Designing a nanobody against a helical face of a RusA-like protein

The site on this RusA-like protein from Dehalococcoides poses a mixed chemical problem. One stretch of helix presents aromatic rings among polar amides and long, positively charged side chains, so a binder has to cover greasy surface while accommodating the polar groups beside it.

The target sequence is: MKIKSTIYMHPVAKGRPRLGQHRTYTPVDTVRAENYIKYTLAQEFHEPPFGKDDALKLTVTFYRQRPASTPKRVTQPITRPDIDNYLKLLCDACNGVLWHDDSQITTMHIFKRYGTPCIELTVEEDYDGNA

The starting nanobody is: QVQLQESGGGLVQAGGSLRLSCAASGSTFSFDFMGWYRQAPGKQRELVAVIQDEEPKYADSVKGRFTISRDNAKNTVYLQMDSLRPEDTAVYYCNAFDASYGYTLYWGQGTQVTVSS

Computed backbone of the complex, before any changes:
Amino acid sequence: MKIKSTIYMHPVAKGRPRLGQHRTYTPVDTVRAENYIKYTLAQEFHEPPFGKDDALKLTVTFYRQRPASTPKRVTQPITRPDIDNYLKLLCDACNGVLWHDDSQITTMHIFKRYGTPCIELTVEEDYDGNA
Amino acid sequence: QVQLQESGGGLVQAGGSLRLSCAASGSTFSFDFMGWYRQAPGKQRELVAVIQDEEPKYADSVKGRFTISRDNAKNTVYLQMDSLRPEDTAVYYCNAFDASYGYTLYWGQGTQVTVSS
Repeated sequence: MKIKSTIYMHPVAKGRPRLGQHRTYTPVDTVRAENYIKYTLAQEFHEPPFGKDDALKLTVTFYRQRPASTPKRVTQPITRPDIDNYLKLLCDACNGVLWHDDSQITTMHIFKRYGTPCIELTVEEDYDGNA
Repeated sequence: QVQLQESGGGLVQAGGSLRLSCAASGSTFSFDFMGWYRQAPGKQRELVAVIQDEEPKYADSVKGRFTISRDNAKNTVYLQMDSLRPEDTAVYYCNAFDASYGYTLYWGQGTQVTVSS
């Protein structure tokens, strides 16, 4: 089984806990972005489409708006946010929605690109482990 | 059981206004999202407006004409529709989503809006 979804939003990275008068906290924009992803996916999936024992392959592309100040020779986004922080927010949002737990993911293909802002993802069973 | 009930649909002339309401019952909690979608005959259901917490977002086709709002004390979402056009004719559905407690998406049964020219 293979599923594909597009989430139309500006990608948001998982914020690191920040030091301040409150020592550490998760930024509010992180929580709102996770909830938006959950809301979007819940319209397609009433329950996780994969079983708790399924090994999964995730393919995801994070598209972000190219800044006008970016030199023309720079064809891929090489500035923050980091791709692993984009991934962490997405995986946290998908727990209980696309899969039971992101520990089920055994293969990932992750891309950070310029384009019309969205998150394009594909999830399928990972048969490579059977070899 | 959470139930959503739309009201306020009907027949209106082009240029007119309608206000839709959608009340959620059977919930002891506030929803993170409440939204309005519409479906015209032979078309896919499409977003009209959604409010996340207190921040509204609109489809481009309704920006400046429609206003979404909510009353958290009544667990009710509203859609004020002004400057209505015949292409706004559709069944309007509300939904509500709990991102904190149950991760459940609830849909209303829909209310017909018909805009005559």

Every structure and every effect on binding described here is a computational judgement from a modelled interface, not a measurement. Nanobody residues are numbered sequentially along the chain.

In the starting model, the binder's Phe33, Val50, Asn95, Phe97 and Leu105 gather around target Tyr39, and its framework Tyr37 hydrogen-bonds to target Tyr39 and Gln43. Binder Asp53 and Glu55 form salt bridges with target Arg32.

The first round tries P56K in CDR2, and binding to the target probably deteriorates sharply. Neither residue makes steady contact with the target, so contacts do not explain the result. Proline restricts the backbone and may hold this loop in shape.

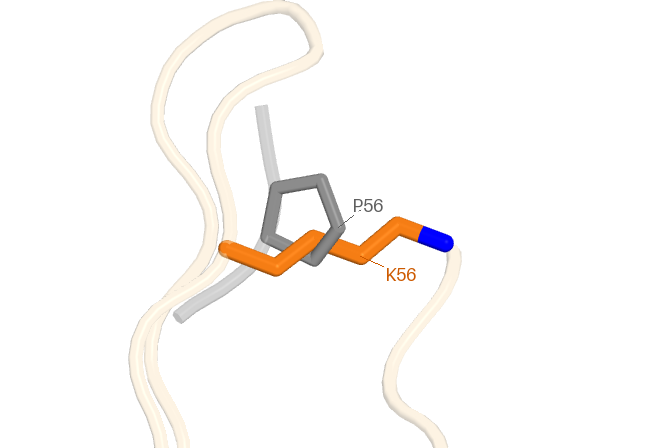
P56K is shown with no target residue near enough to draw; in close-ups the old side chain is gray, the new one orange and target residues blue. In every panel, a dashed line is a polar contact in that particular model; some don't hold up in repeat predictions, and the text doesn't count them.

Against the target, L105S in CDR3 makes for a much worse predicted binder. Leucine packs against target Tyr39, Ala42 and Gln43, whereas serine only grazes Gln43. Binder Asn95 also loses its hold on Tyr39, and binder Tyr37 its hydrogen bond to Gln43, suggesting that leucine's nonpolar bulk steadies its neighbours.

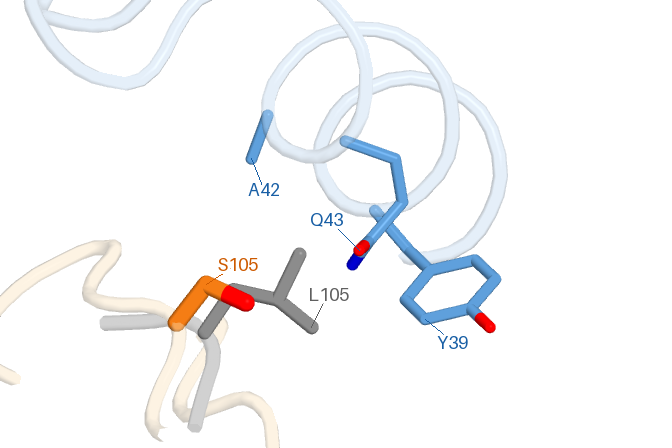
L105S is shown with target Tyr39, Ala42 and Gln43.

With L105Y, the modelled interaction suffers greatly. The variant cannot be placed on the target with confidence, so its contacts are unknown. A long, flat ring may fit poorly where the compact leucine sits against the helix.

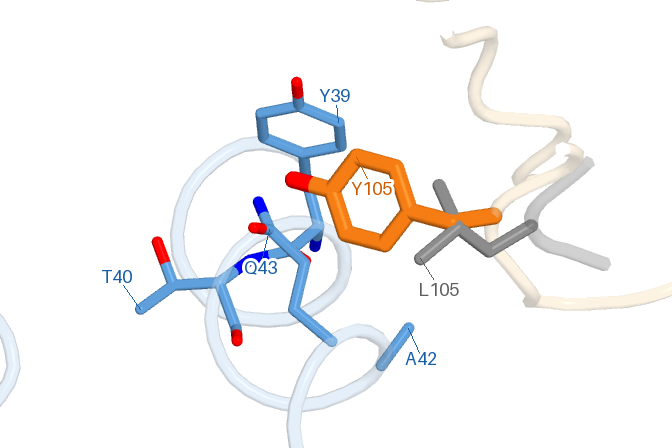
L105Y, laid onto the earlier design's pose, is shown with target Tyr39, Thr40, Ala42 and Gln43.

Per the model, F33I in CDR1 probably enhances recognition of the target. Isoleucine keeps phenylalanine's packing on target Tyr36 and Tyr39 but gives up Asn35. Elsewhere, binder Trp107 gains contact with target Gln43 and binder Phe97 leaves target Ala42. The smaller side chain may let the surfaces settle together differently. This becomes the best design so far, and the next rounds build on it.

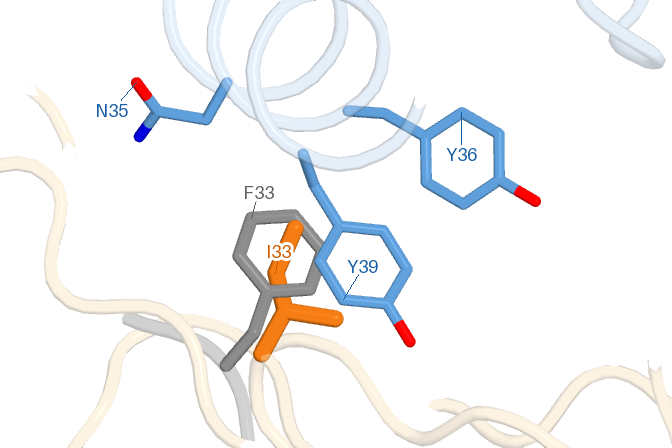
F33I is shown with target Asn35, Tyr36 and Tyr39.

For the D53N variant in CDR2, binding probably weakens. Aspartate forms a salt bridge with target Arg32, which the similarly sized but neutral asparagine hardly reaches. The negative charge therefore appears to matter, and Asp53 stays.

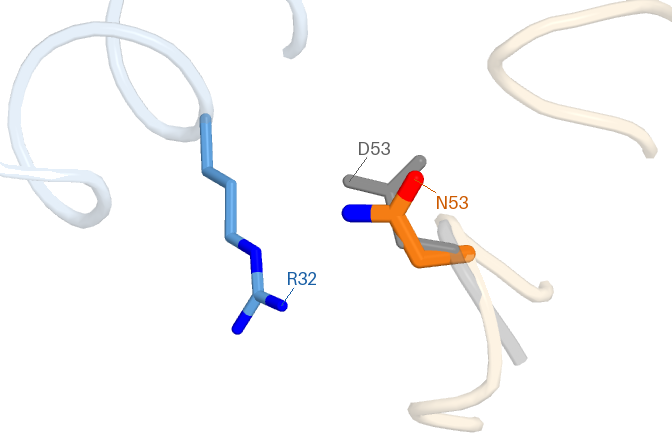
D53N is shown with target Arg32.

Together, I33V, N95H and Y103W make for a far poorer predicted binder. Valine retains target Tyr39 but loses Tyr36, histidine preserves asparagine's hydrogen bond to Tyr39, and tryptophan trades target Lys38 for Ala42 and His46. Binder Gln52 and Lys57 pick up Tyr36, but binder Tyr37 lets go of Tyr39 and Leu105 of Ala42. Disturbed packing around Tyr39 is a plausible cause, though no single replacement can be blamed.

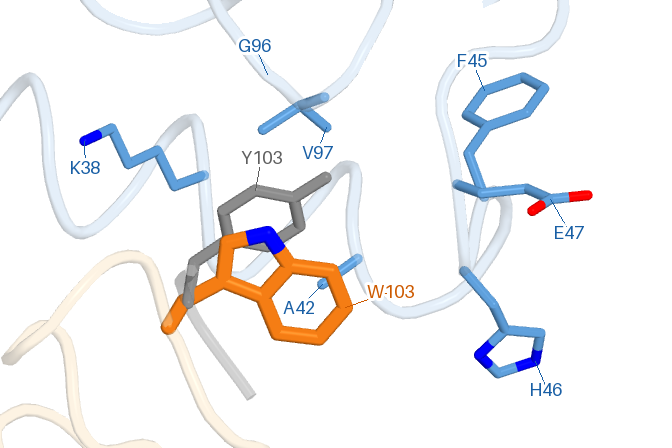
Y103W is shown with nearby target residues, including Lys38, Ala42 and His46.

When D53F, F97Y and L105H are combined, the computed interaction suffers badly. No reliable pose emerges. The set removes a charge that pairs with target Arg32 and adds polar groups at two CDR3 positions that pack on target Tyr39, and any of these could be costly.

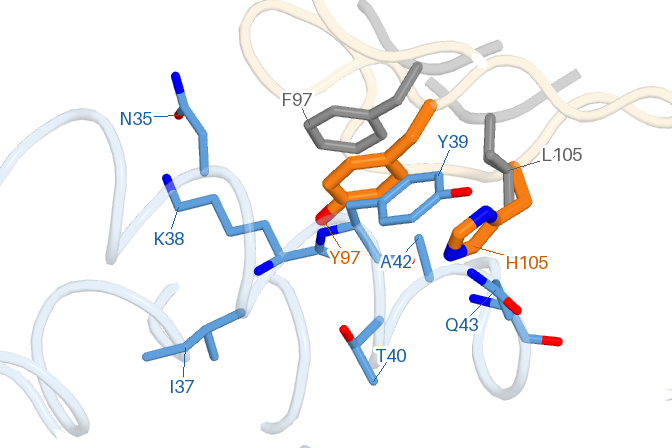
F97Y and L105H, laid onto the earlier design's pose, are shown with target residues including Lys38, Tyr39, Ala42 and Gln43.

In the model, K57T in CDR2 probably leaves recognition about intact. Lysine only brushes target Tyr36 and threonine has no steady contact, so there seems little to lose. With no clear gain, the replacement is not kept.

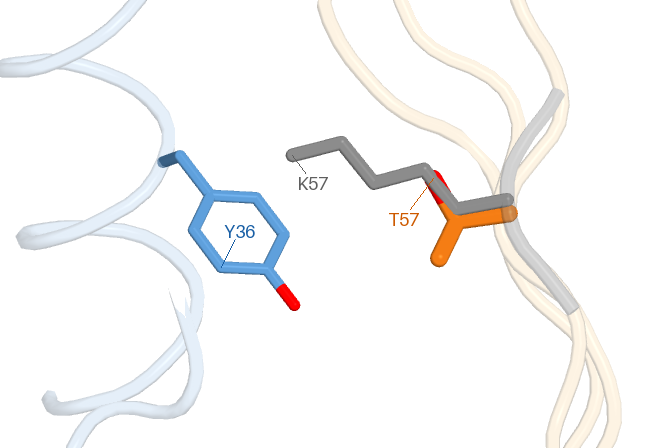
K57T is shown with target Tyr36.

For the variant carrying D53T, Y103E and L105F, binding probably falls steeply. Its pose is too uncertain to read. Glutamate might in principle pair with target Lys38, which binder Tyr103 lies against, but the set also removes Asp53 and puts a ring at 105, resembling changes that fare poorly alone.

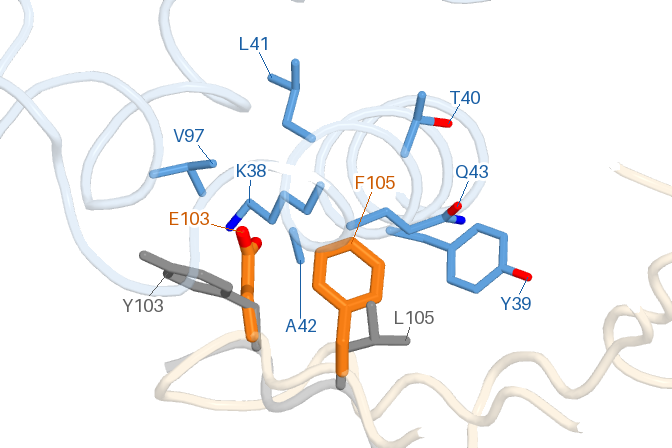
Y103E and L105F, laid onto the earlier design's pose, are shown with target residues including Lys38, Tyr39, Ala42 and Gln43.

The combination G35L, Y103W and L105Q is predicted to make a much worse binder. Again the model finds no dependable placement. Binder Gly35 in CDR1 just touches target Tyr39, so leucine could crowd that ring, while glutamine brings a polar amide into the packing at 105. Their effects cannot be separated from the tryptophan's.

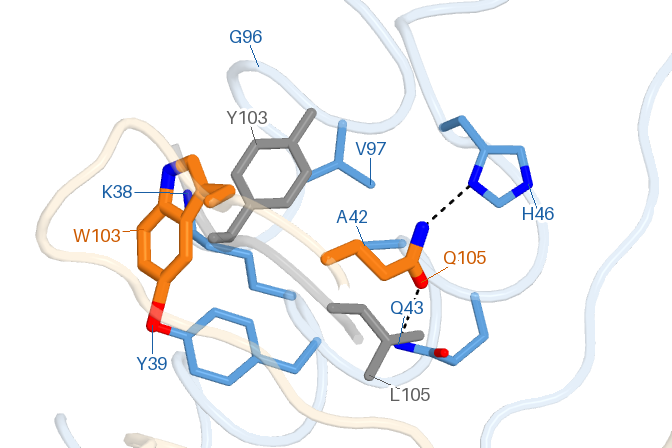
Y103W and L105Q are shown with target residues including Lys38, Tyr39, Ala42 and Gln43.

With I33L, the predicted interaction suffers severely. Leucine contacts target Asn35 as well as the Tyr36 and Tyr39 that isoleucine covers, but the binder's pose shifts. Since these residues are isomers, shape is the likely reason: isoleucine branches next to the backbone, leucine one carbon further out. Touching more of the target need not mean fitting it better.

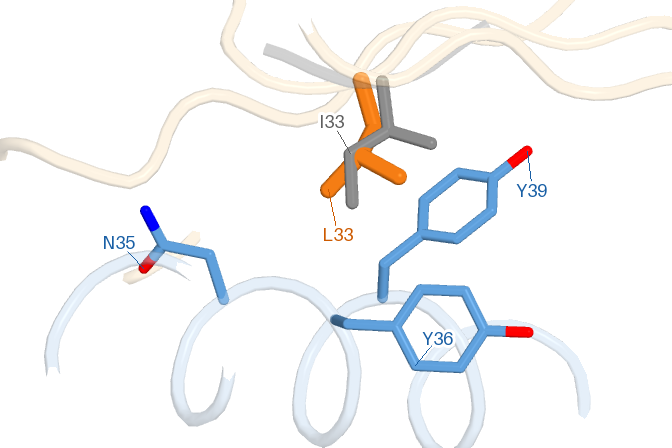
I33L is shown with target Asn35, Tyr36 and Tyr39.

According to the model, Y103I in CDR3 probably leaves recognition much as it is. Isoleucine keeps tyrosine's packing on target Lys38 and adds target Val97 in a nearby loop. An aromatic ring seems unnecessary here, and the best design so far is unchanged.

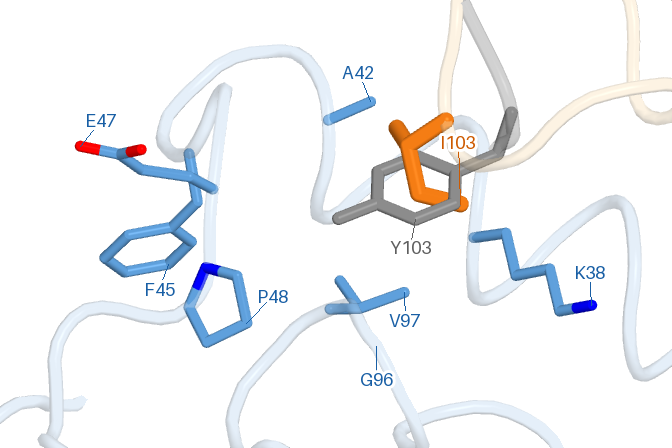
Y103I is shown with nearby target residues, including Lys38, Ala42 and Val97.

For the Q52E, A99V and L105R variant, binding probably deteriorates greatly. There is no trustworthy pose to inspect. In the best design so far, Gln52 hydrogen-bonds to the backbone of target Arg32, and Ala99 lightly touches target Asn35. Glutamate lacks glutamine's side-chain donor and arginine puts a charge into the packing at 105, but neither effect is isolated from the other or from the valine's.

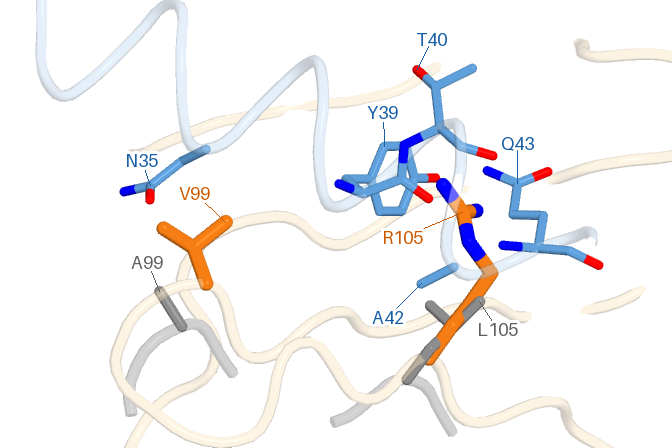
L105R and A99V, laid onto the earlier design's pose, are shown with target residues including Asn35, Tyr39, Ala42 and Gln43.

Against the target, V50I, Y103R and L105I make for an essentially unchanged predicted binder. Ile50 in CDR2 adds target Tyr36 to valine's contact with Tyr39, and Ile105 keeps leucine's partners. Arg103 leaves target Lys38 to lie against Ala42, His46, Glu47 and Val97, hydrogen-bonding to the backbone of Phe45 and Val97. Binder Phe97 also gains target Asn35. The added contacts bring no net gain and the set is not kept, but isoleucine appears tolerable at 105 in this company.

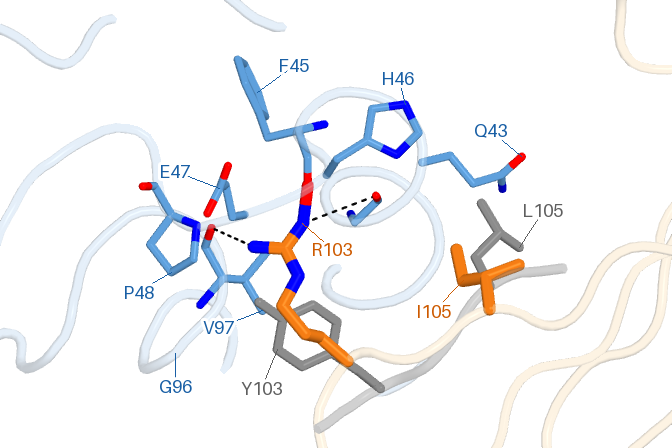
Y103R and L105I are shown with target residues including Ala42, Gln43, Phe45, His46, Glu47 and Val97.

With D53S, N95T and F97V, the modelled interaction suffers heavily. The model cannot settle on a pose. These replacements remove a charge facing target Arg32, change a hydrogen-bond partner of target Tyr39 and shrink a side chain covering target Lys38 and Tyr39, so the losses may compound.

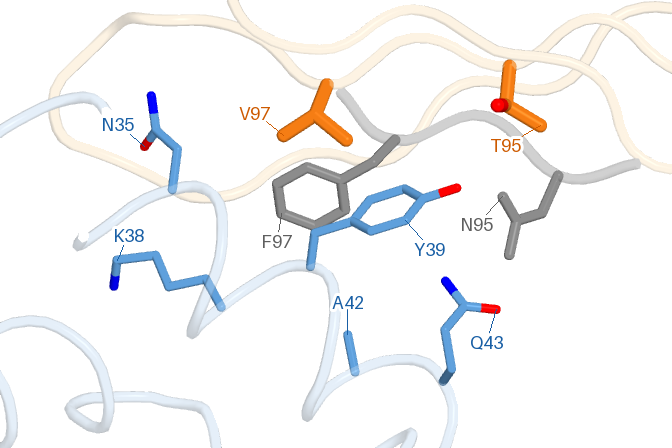
F97V and N95T are shown with target Asn35, Lys38, Tyr39, Ala42 and Gln43.

Per the model, T28S and F29I in CDR1, together with D98Y in CDR3, probably enhance recognition. None of these positions steadily contacts the target before or after, though binder Phe97 gains packing on target Asn35. That contact also appears in an earlier variant without benefit, so it is an incomplete explanation. An indirect effect on loop shape is possible, and the three replacements are kept as a group.

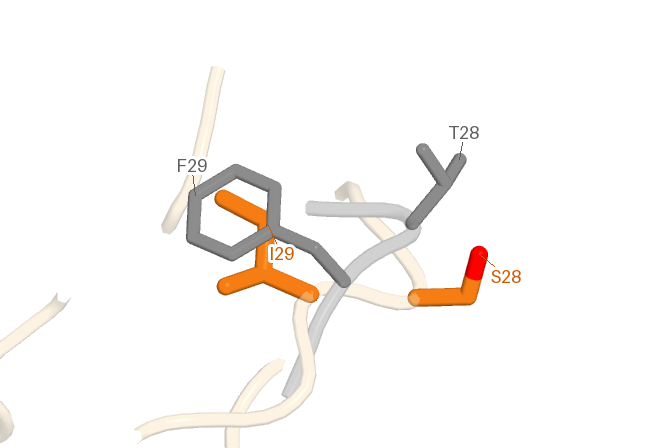
T28S and F29I are shown with no target residue near enough to draw.

The best design overall carries T28S, F29I, F33I and D98Y. It is predicted to bind far better than the start, with a confidently modelled interface.

Its sequence is: QVQLQESGGGLVQAGGSLRLSCAASGSSISFDIMGWYRQAPGKQRELVAVIQDEEPKYADSVKGRFTISRDNAKNTVYLQMDSLRPEDTAVYYCNAFYASYGYTLYWGQGTQVTVSS

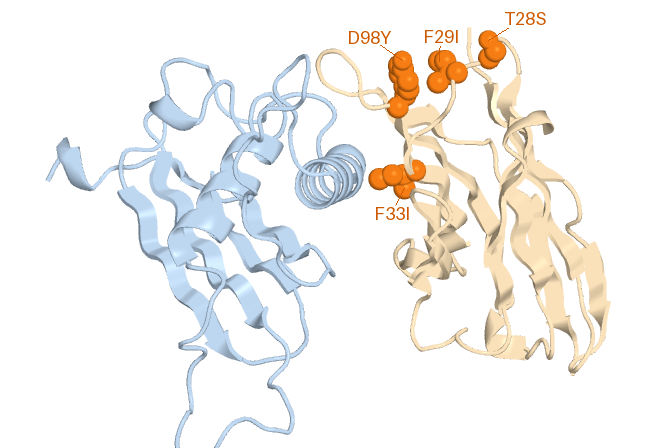
The final complex is shown with the target pale blue, the binder pale orange and the side chains that differ from the start as orange spheres.

The predictions favor a binder that closely surrounds target Tyr39, with Ile33, Val50, Phe97 and Leu105 supplying nonpolar packing and Tyr37 and Asn95 supplying hydrogen bonds. Isoleucine is the best residue tried at 33, against the target's two tyrosines, and leucine is a poor substitute. Position 105 appears to need a medium-sized aliphatic side chain, as every variant with a small, polar, charged or aromatic residue there fares much worse, though most carry other replacements too. Target Arg32 favors an acid at binder position 53, accompanied in the model by Glu55 and Gln52.

Binder positions 57 and 103 look more forgiving, although extra contacts from 103 bring no predicted gain. Away from the contact surface, the predictions favor keeping Pro56 and carrying Ser28, Ile29 and Tyr98 together.